This site poses a problem of mixed chemistry: small hydrophobic patches lie among charged side chains, many of them arginines and lysines, next to a strand with backbone groups available for pairing. A minibinder, here of 93 residues, has to accommodate all three. The target is a type II toxin-antitoxin system death-on-curing family toxin from a Nitrososphaerota archaeon.

Target sequence: MPEQVRYLTAEEIIEINKRVLSEIKVKRADSHRVASRKKVEDALAEVLEQEGDVYWKAATLLVGLIKAHAFDSGNRRTAYAATKVFLEANGKKLDIDVQPKVLAGIREGFYQTREVMEWLKGRGIRAFVRP

Starting binder: GEEEEEEEELEEFWRELRGIKSEKDAKEFLRRNASYLFGEGEGESDVEVSDSEVKQFSRFMRQAKSPDDVEDVLEFFADDDDPELEKLLARYV

The two are predicted to dock like this:
Amino acid sequence: MPEQVRYLTAEEIIEINKRVLSEIKVKRADSHRVASRKKVEDALAEVLEQEGDVYWKAATLLVGLIKAHAFDSGNRRTAYAATKVFLEANGKKLDIDVQPKVLAGIREGFYQTREVMEWLKGRGIRAFVRP
Amino acid sequence: GEEEEEEEELEEFWRELRGIKSEKDAKEFLRRNASYLFGEGEGESDVEVSDSEVKQFSRFMRQAKSPDDVEDVLEFFADDDDPELEKLLARYV
Repeated sequence: MPEQVRYLTAEEIIEINKRVLSEIKVKRADSHRVASRKKVEDALAEVLEQEGDVYWKAATLLVGLIKAHAFDSGNRRTAYAATKVFLEANGKKLDIDVQPKVLAGIREGFYQTREVMEWLKGRGIRAFVRP
Repeated sequence: GEEEEEEEELEEFWRELRGIKSEKDAKEFLRRNASYLFGEGEGESDVEVSDSEVKQFSRFMRQAKSPDDVEDVLEFFADDDDPELEKLLARYV
């Protein structure tokens, strides 16, 4: 039986994108940068369909948002931040530090989602090797 | 010509990047190169970078050991489907 899970909404993920973009404030850039709300919704739908614990769903979310390219800017930062919020909303702690190389590997399809799940649990991950 | 100016701008970008030794250097780099990295603002006066982002960028850049590592850091902070940034980085791989 899947555990009862608190899911993020598309609106919450869009707000997270706004937050990460605001950490590098451009004086004239106050416009919302959603390229496709549908892409956010599709990524969330895949998470909802998964059977598994909260870490499996978190890995699905991270991989899905990185590959969806739903935003004009901040896609990787948004994906990592949303995954952190999701885990914390479900009583888990994301104690690992973000690693740009790992996110690049996710973007390139180098890792299986199970490997990403284990990484989120703090169990390490093999180094991304470019072809 | 225009091709020579582009090459000079690329050389300056890499010179600045290689010169990042501190959080102060990292902050100036982010402010001066915001157009390349974020596609926003026009020059230094239009960009404010949070202390947490400067610290994170500085840490990642000090840990970078190869052009690929630098590319990973820049793509993390920049939009990852920016073809101009990818062209820029590919010249140093």

All structures and outcomes here are computed from modelled interfaces, and none is measured. Each mutant is built on and compared with the working design, the best so far. Swaps always refer to the binder.

## Three aromatics

What happens with E48Y, F60Y and D69W together? Computed binding goes down, and the mutant has no reliable placement. Before, the binder's Glu48 pairs backbones with target Lys25, Phe60 rests on target Val98 and Pro100, and Asp69 forms a salt bridge with target Lys101. Tryptophan cannot supply that charge, but no single swap can be blamed.

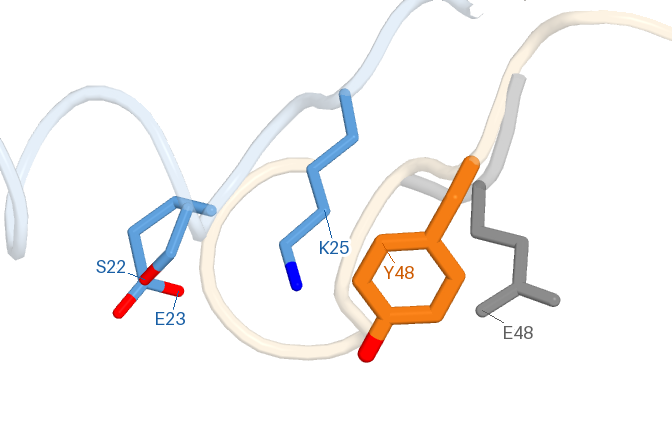
E48Y beside target Ser22, Glu23 and Lys25, with the old side chain gray, the new one orange and target residues blue. The close-ups each come from a single predicted structure, whose polar contacts are dashed; some don't hold up in repeat predictions, and the text doesn't count them.

## A hydroxyl in helix 2

What does F38Y do alone? Computed binding holds about level. Either ring lies against target Ile24, so the hydroxyl seems to add little. The working design keeps Phe38.

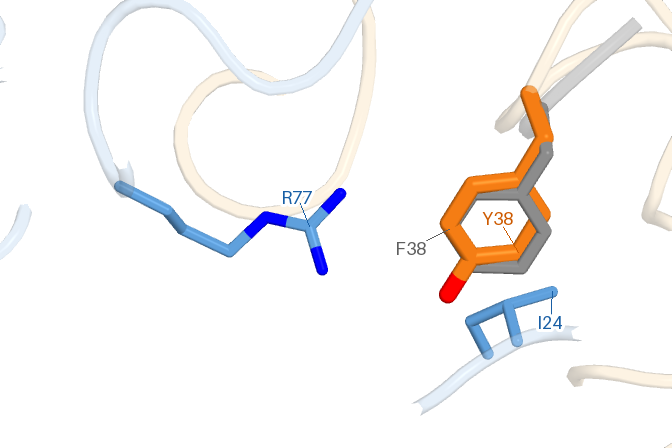
F38Y with target Ile24 and Arg77.

## A tyrosine and two alanines

And if F38Y comes with E53A and D72A? This is predicted to strengthen binding, and all three swaps carry forward. Tyr38 now touches target Val26 as well as Ile24. In helix 3, Ala53 preserves packing on target Glu23 and Ile24, giving up a salt bridge to Arg77 but removing a like charge beside Glu23. In helix 4, Ala72 stays against target Pro100 and Lys101, without the aspartate's bridges to Lys101 and Arg130. Relief of repulsion may help, though neither alanine is tested alone.

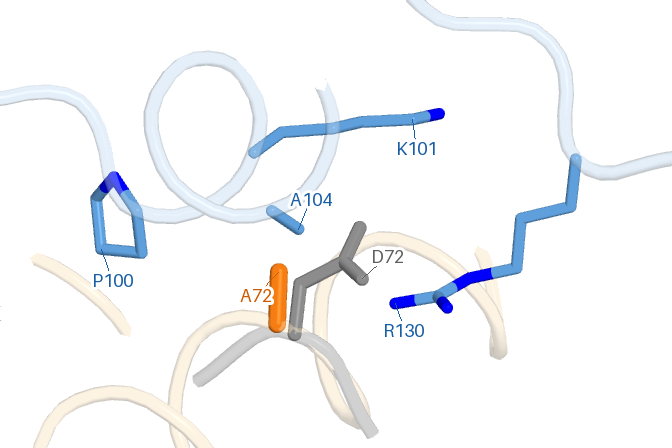
D72A with target Pro100, Lys101, Ala104 and Arg130.

## Three acids replaced

How do E48Y, D68Q and D80L fare? Computed binding hardly moves, and none is kept. Tyr48 maintains the backbone pairing with target Lys25. Gln68 leans on target Arg130, which Asp68 only grazes, while Leu80 loses the aspartate's faint contact with target His69, Asn75 and Arg76. Small gains and losses may cancel.

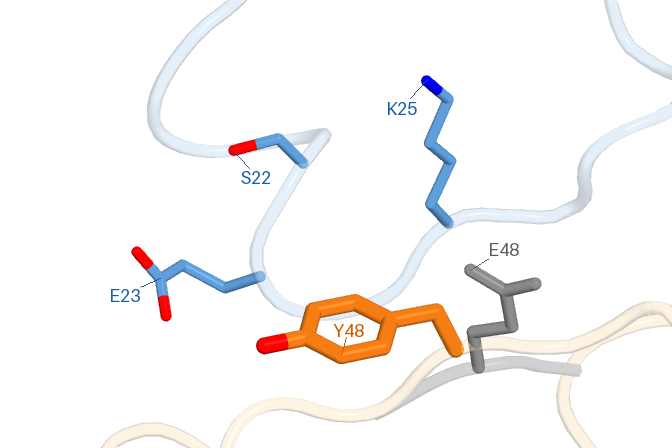
E48Y with target Ser22, Glu23 and Lys25.

## Charge reversal in helix 4

What does E71K do? It is predicted to strengthen binding and joins the working design. Glu71 forms a salt bridge with target Arg130; Lys71 scarcely reaches that residue, and the binder's Asp68 takes over the bridge. The exchange may suit the arginine better, but the contacts do not fully explain the gain.

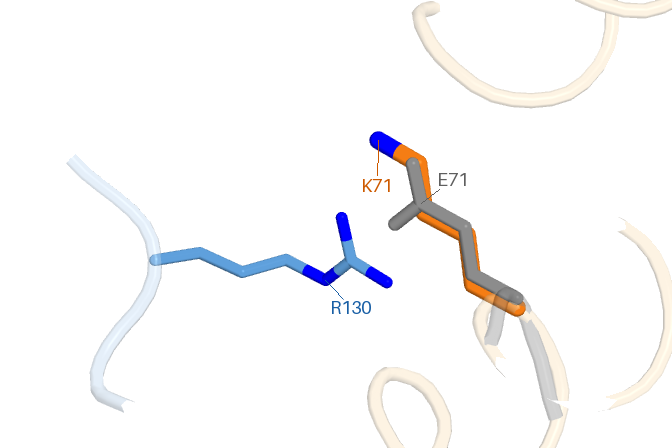
E71K with target Arg130.

## Larger rings and an amide

What comes of F60W, A72F and E75Q? Computed binding falls, so the working design stands. Trp60 covers the same target Val98 and Pro100 as Phe60, and Phe72 extends beyond the alanine's contacts to target Ala104 and Phe128. Gln75 trades salt bridges with target Arg76 and Arg130 for a hydrogen bond to Arg76. Crowding or lost charge pairing could outweigh the added contact.

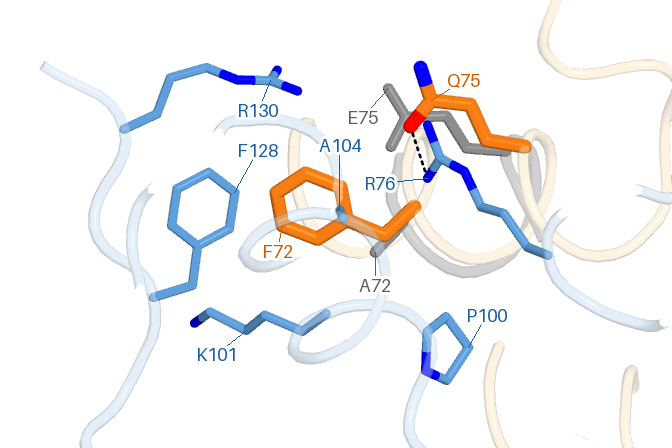
A72F and E75Q with target Arg76, Pro100, Lys101, Ala104, Phe128 and Arg130.

## A phenylalanine and two leucines

How about W14F, F60L and E75L? Computed binding goes up, and all three are adopted. Position 14, in helix 1, has no lasting target contact either way. Leu60 still packs against target Val98 and Pro100, while Leu75 merely brushes target Arg76, abandoning the glutamate's salt bridges. The binder's Asp68 lets go of target Arg130, and Asp81 gains a bridge to target Arg107. That bridge also appears in the previous mutant, so it is unlikely to be the whole explanation.

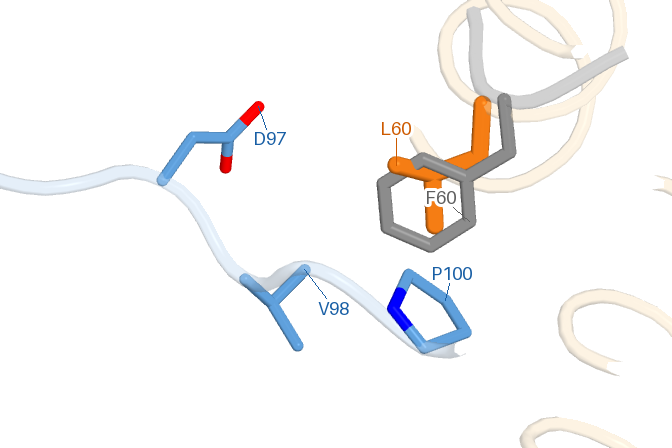
F60L with target Asp97, Val98 and Pro100.

## A longer amide

Does N33Q matter? Computed binding is essentially unchanged. Neither side chain at this helix 2 position steadily touches the target, and Asn33 stays.

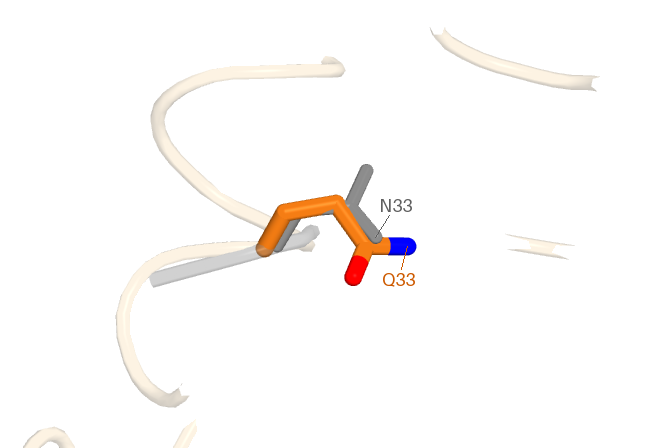
N33Q, with no target residue near enough to draw.

## Threonine in the strand

What does E48T change? Predicted binding stays about the same, and Glu48 remains. The binder's Ser50 loses a hydrogen bond to target Glu23, but Thr48 still pairs with target Lys25. That pairing uses the backbone, which probably explains the tolerance.

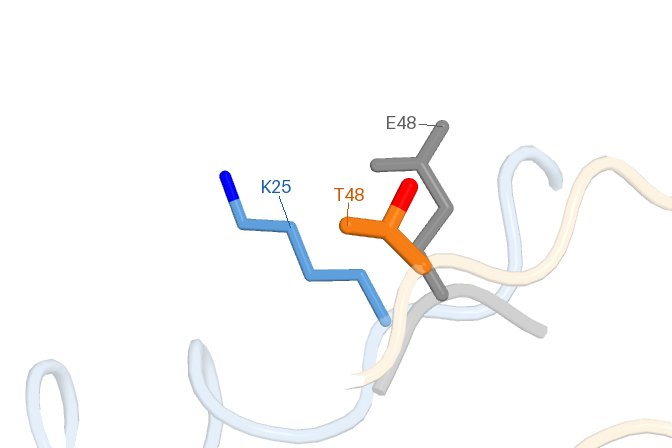
E48T with target Lys25.

## Rearranging helix 4

What follows from D68F, A72E and F76K? Computed binding drops sharply, with no dependable pose, and the mutant is set aside. Beforehand, Asp68 only skims the target, Ala72 sits on target Pro100 and Lys101, and Phe76 nestles among target Arg76, Arg77, Val98, Pro100 and Leu103. A lysine in that greasy, arginine-flanked spot is a likely culprit, though it is not isolated.

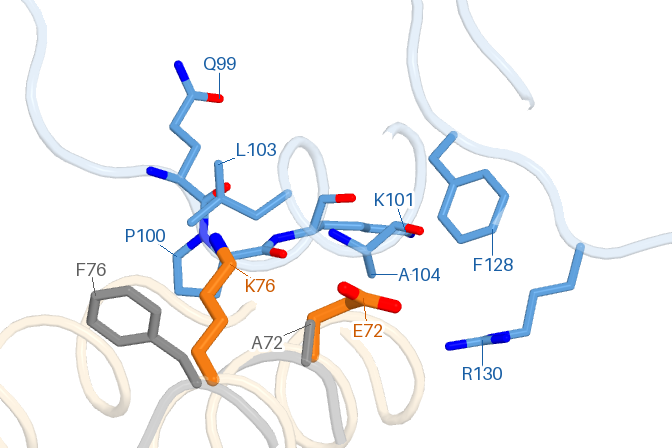
F76K and A72E laid onto the earlier design's pose, with target Gln99, Pro100, Lys101, Leu103, Ala104, Phe128 and Arg130.

## A shorter acid

Does E40D make a difference? Computed binding barely shifts, so Glu40 stays. In this loop, aspartate loses the glutamate's packing on target Arg28 but keeps the salt bridge, suggesting that length matters little.

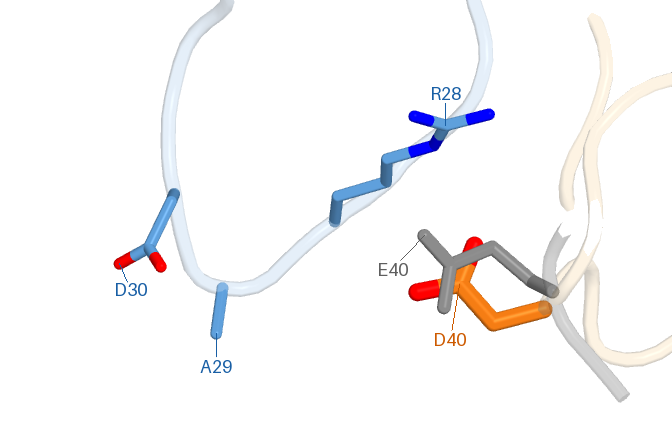
E40D with target Arg28, Ala29 and Asp30.

## Two glycines and a tryptophan

What about E40G, A72G and F77W? They are predicted to weaken binding greatly and are dropped. Gly40 forfeits the bridge to target Arg28, and Gly72 loses most of the packing on target Pro100 and Lys101. Trp77 still meets target Ile24, but packs against Arg77 where Phe77 makes a backbone hydrogen bond. Glycine may also loosen helix 4; the contributions cannot be separated.

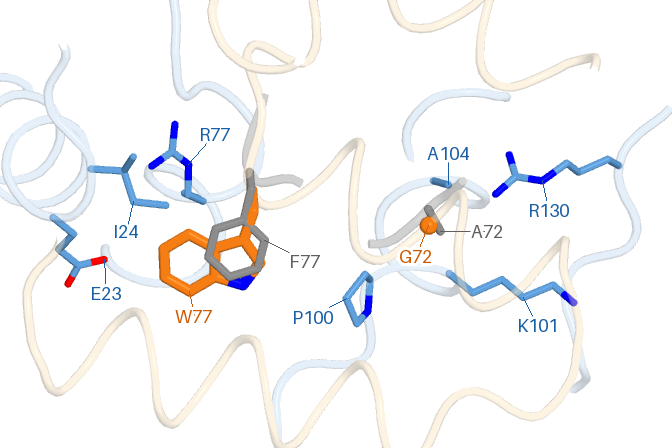
F77W and A72G with target Glu23, Ile24, Arg77, Pro100, Lys101, Ala104 and Arg130.

## Valine in a loop

What does E42V bring? Computed binding rises, and Val42 enters the working design. Glu42 has no steady target contact by this stage, whereas valine settles against target Val26, plausibly extending the hydrophobic patch beside the binder's Tyr38. The binder's Glu86 also gains a salt bridge with target Arg76.

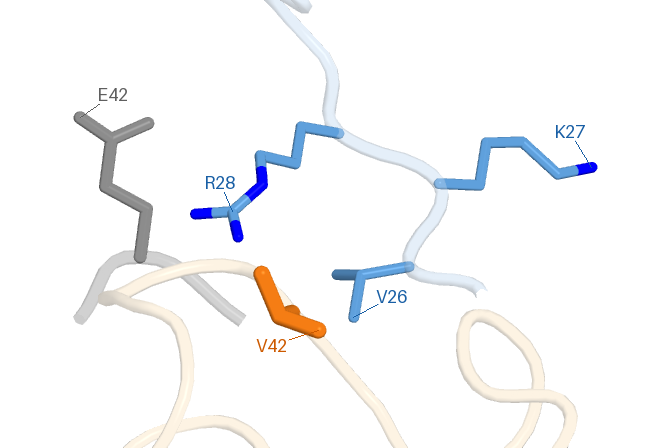
E42V with target Val26, Lys27 and Arg28, the old binder laid onto the new pose.

## A longer acid

How does D68E fare? Computed binding is much the same, and Asp68 is retained. The aspartate just grazes target Lys101, while glutamate bridges to target Arg130. Any benefit may be offset as the binder's Phe77 loses its hydrogen bond to target Arg77 and Glu86 its bridge to target Arg76.

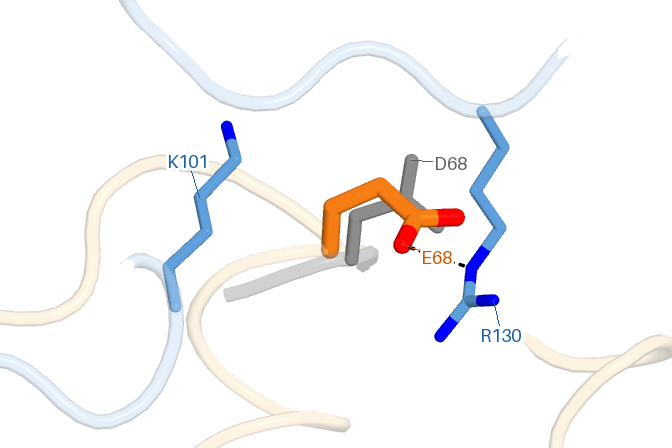
D68E with target Lys101 and Arg130.

## From ring to branch

What happens with F76I alone? It is predicted to weaken binding severely, so Phe76 stays. Isoleucine keeps contact with target Arg77 and Pro100 but loses the ring's packing on Arg76, Val98 and Leu103. The binder's Phe77 and Ala78 also lose backbone hydrogen bonds to target Arg77. Hydrophobicity alone seems insufficient: the ring's reach and shape apparently anchor this end of the helix.

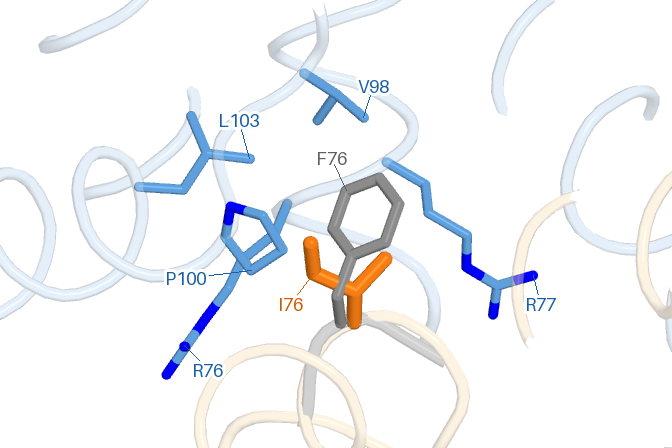
F76I with target Arg76, Arg77, Val98, Pro100 and Leu103.

## Strand, helix and loop

What results from V47I, A53D and S66Q? Computed binding goes down steeply, and none is adopted. Ile47 packs on target Val26, which Val47 only brushes, and Gln66 loses the serine's slight touch on target Lys101. Asp53 keeps the alanine's packing but puts negative charge back beside target Glu23. Repulsion would fit the earlier gain that included E53A, though both results involve other swaps.

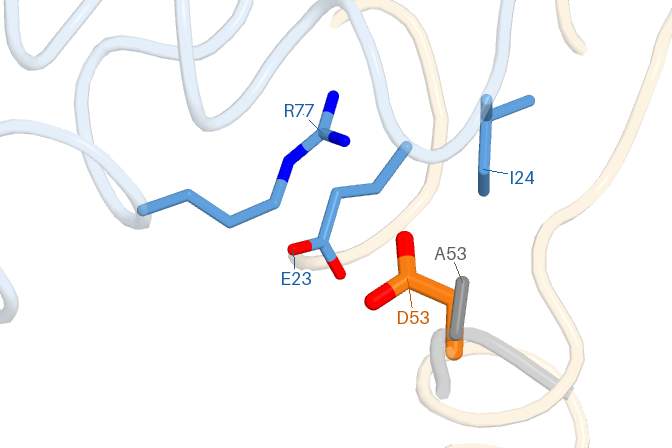
A53D with target Glu23, Ile24 and Arg77.

## What this target asks for

The best design overall is the E42V mutant, predicted to bind far more strongly than the start. It carries W14F, F38Y, E42V, E53A, F60L, E71K, D72A and E75L.

Final binder: GEEEEEEEELEEFFRELRGIKSEKDAKEFLRRNASYLYGEGVGESDVEVSDSAVKQFSRLMRQAKSPDDVKAVLLFFADDDDPELEKLLARYV

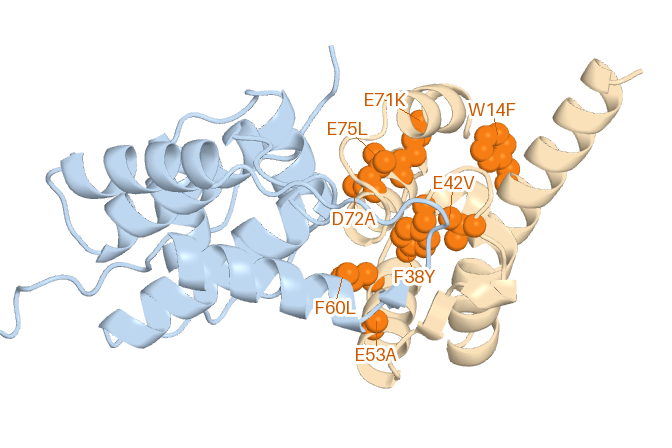
The whole final complex, with the target pale blue, the binder pale orange and side chains that differ from the start as orange spheres.

The predictions most clearly favor phenylalanine at binder position 76, against target Val98, Pro100, Leu103 and the neighboring arginines. Modest nonpolar side chains, Leu60, Ala72 and Val73, surround it. The binder's Tyr38, Val42, Val49, Ala53 and Phe77 cover the other patch, at target Ile24 and Val26, while Asp46, Glu48 and Ser50 pair backbones with the target strand, leaving some side-chain freedom at 48.

Charge pairs complete the modelled interface: the binder's Arg59 meets target Asp97, and its Asp69, Asp79, Asp81 and Glu86 meet target Lys101, Arg28, Arg107 and Arg76. More salt bridges are not automatically better, and lysine is preferred to glutamate at 71. The predictions argue against giving up the ring at 76 and, less firmly because those swaps come in groups, against an acid at 53, larger aromatics at 60 and 77, and glycine or bulk at 72.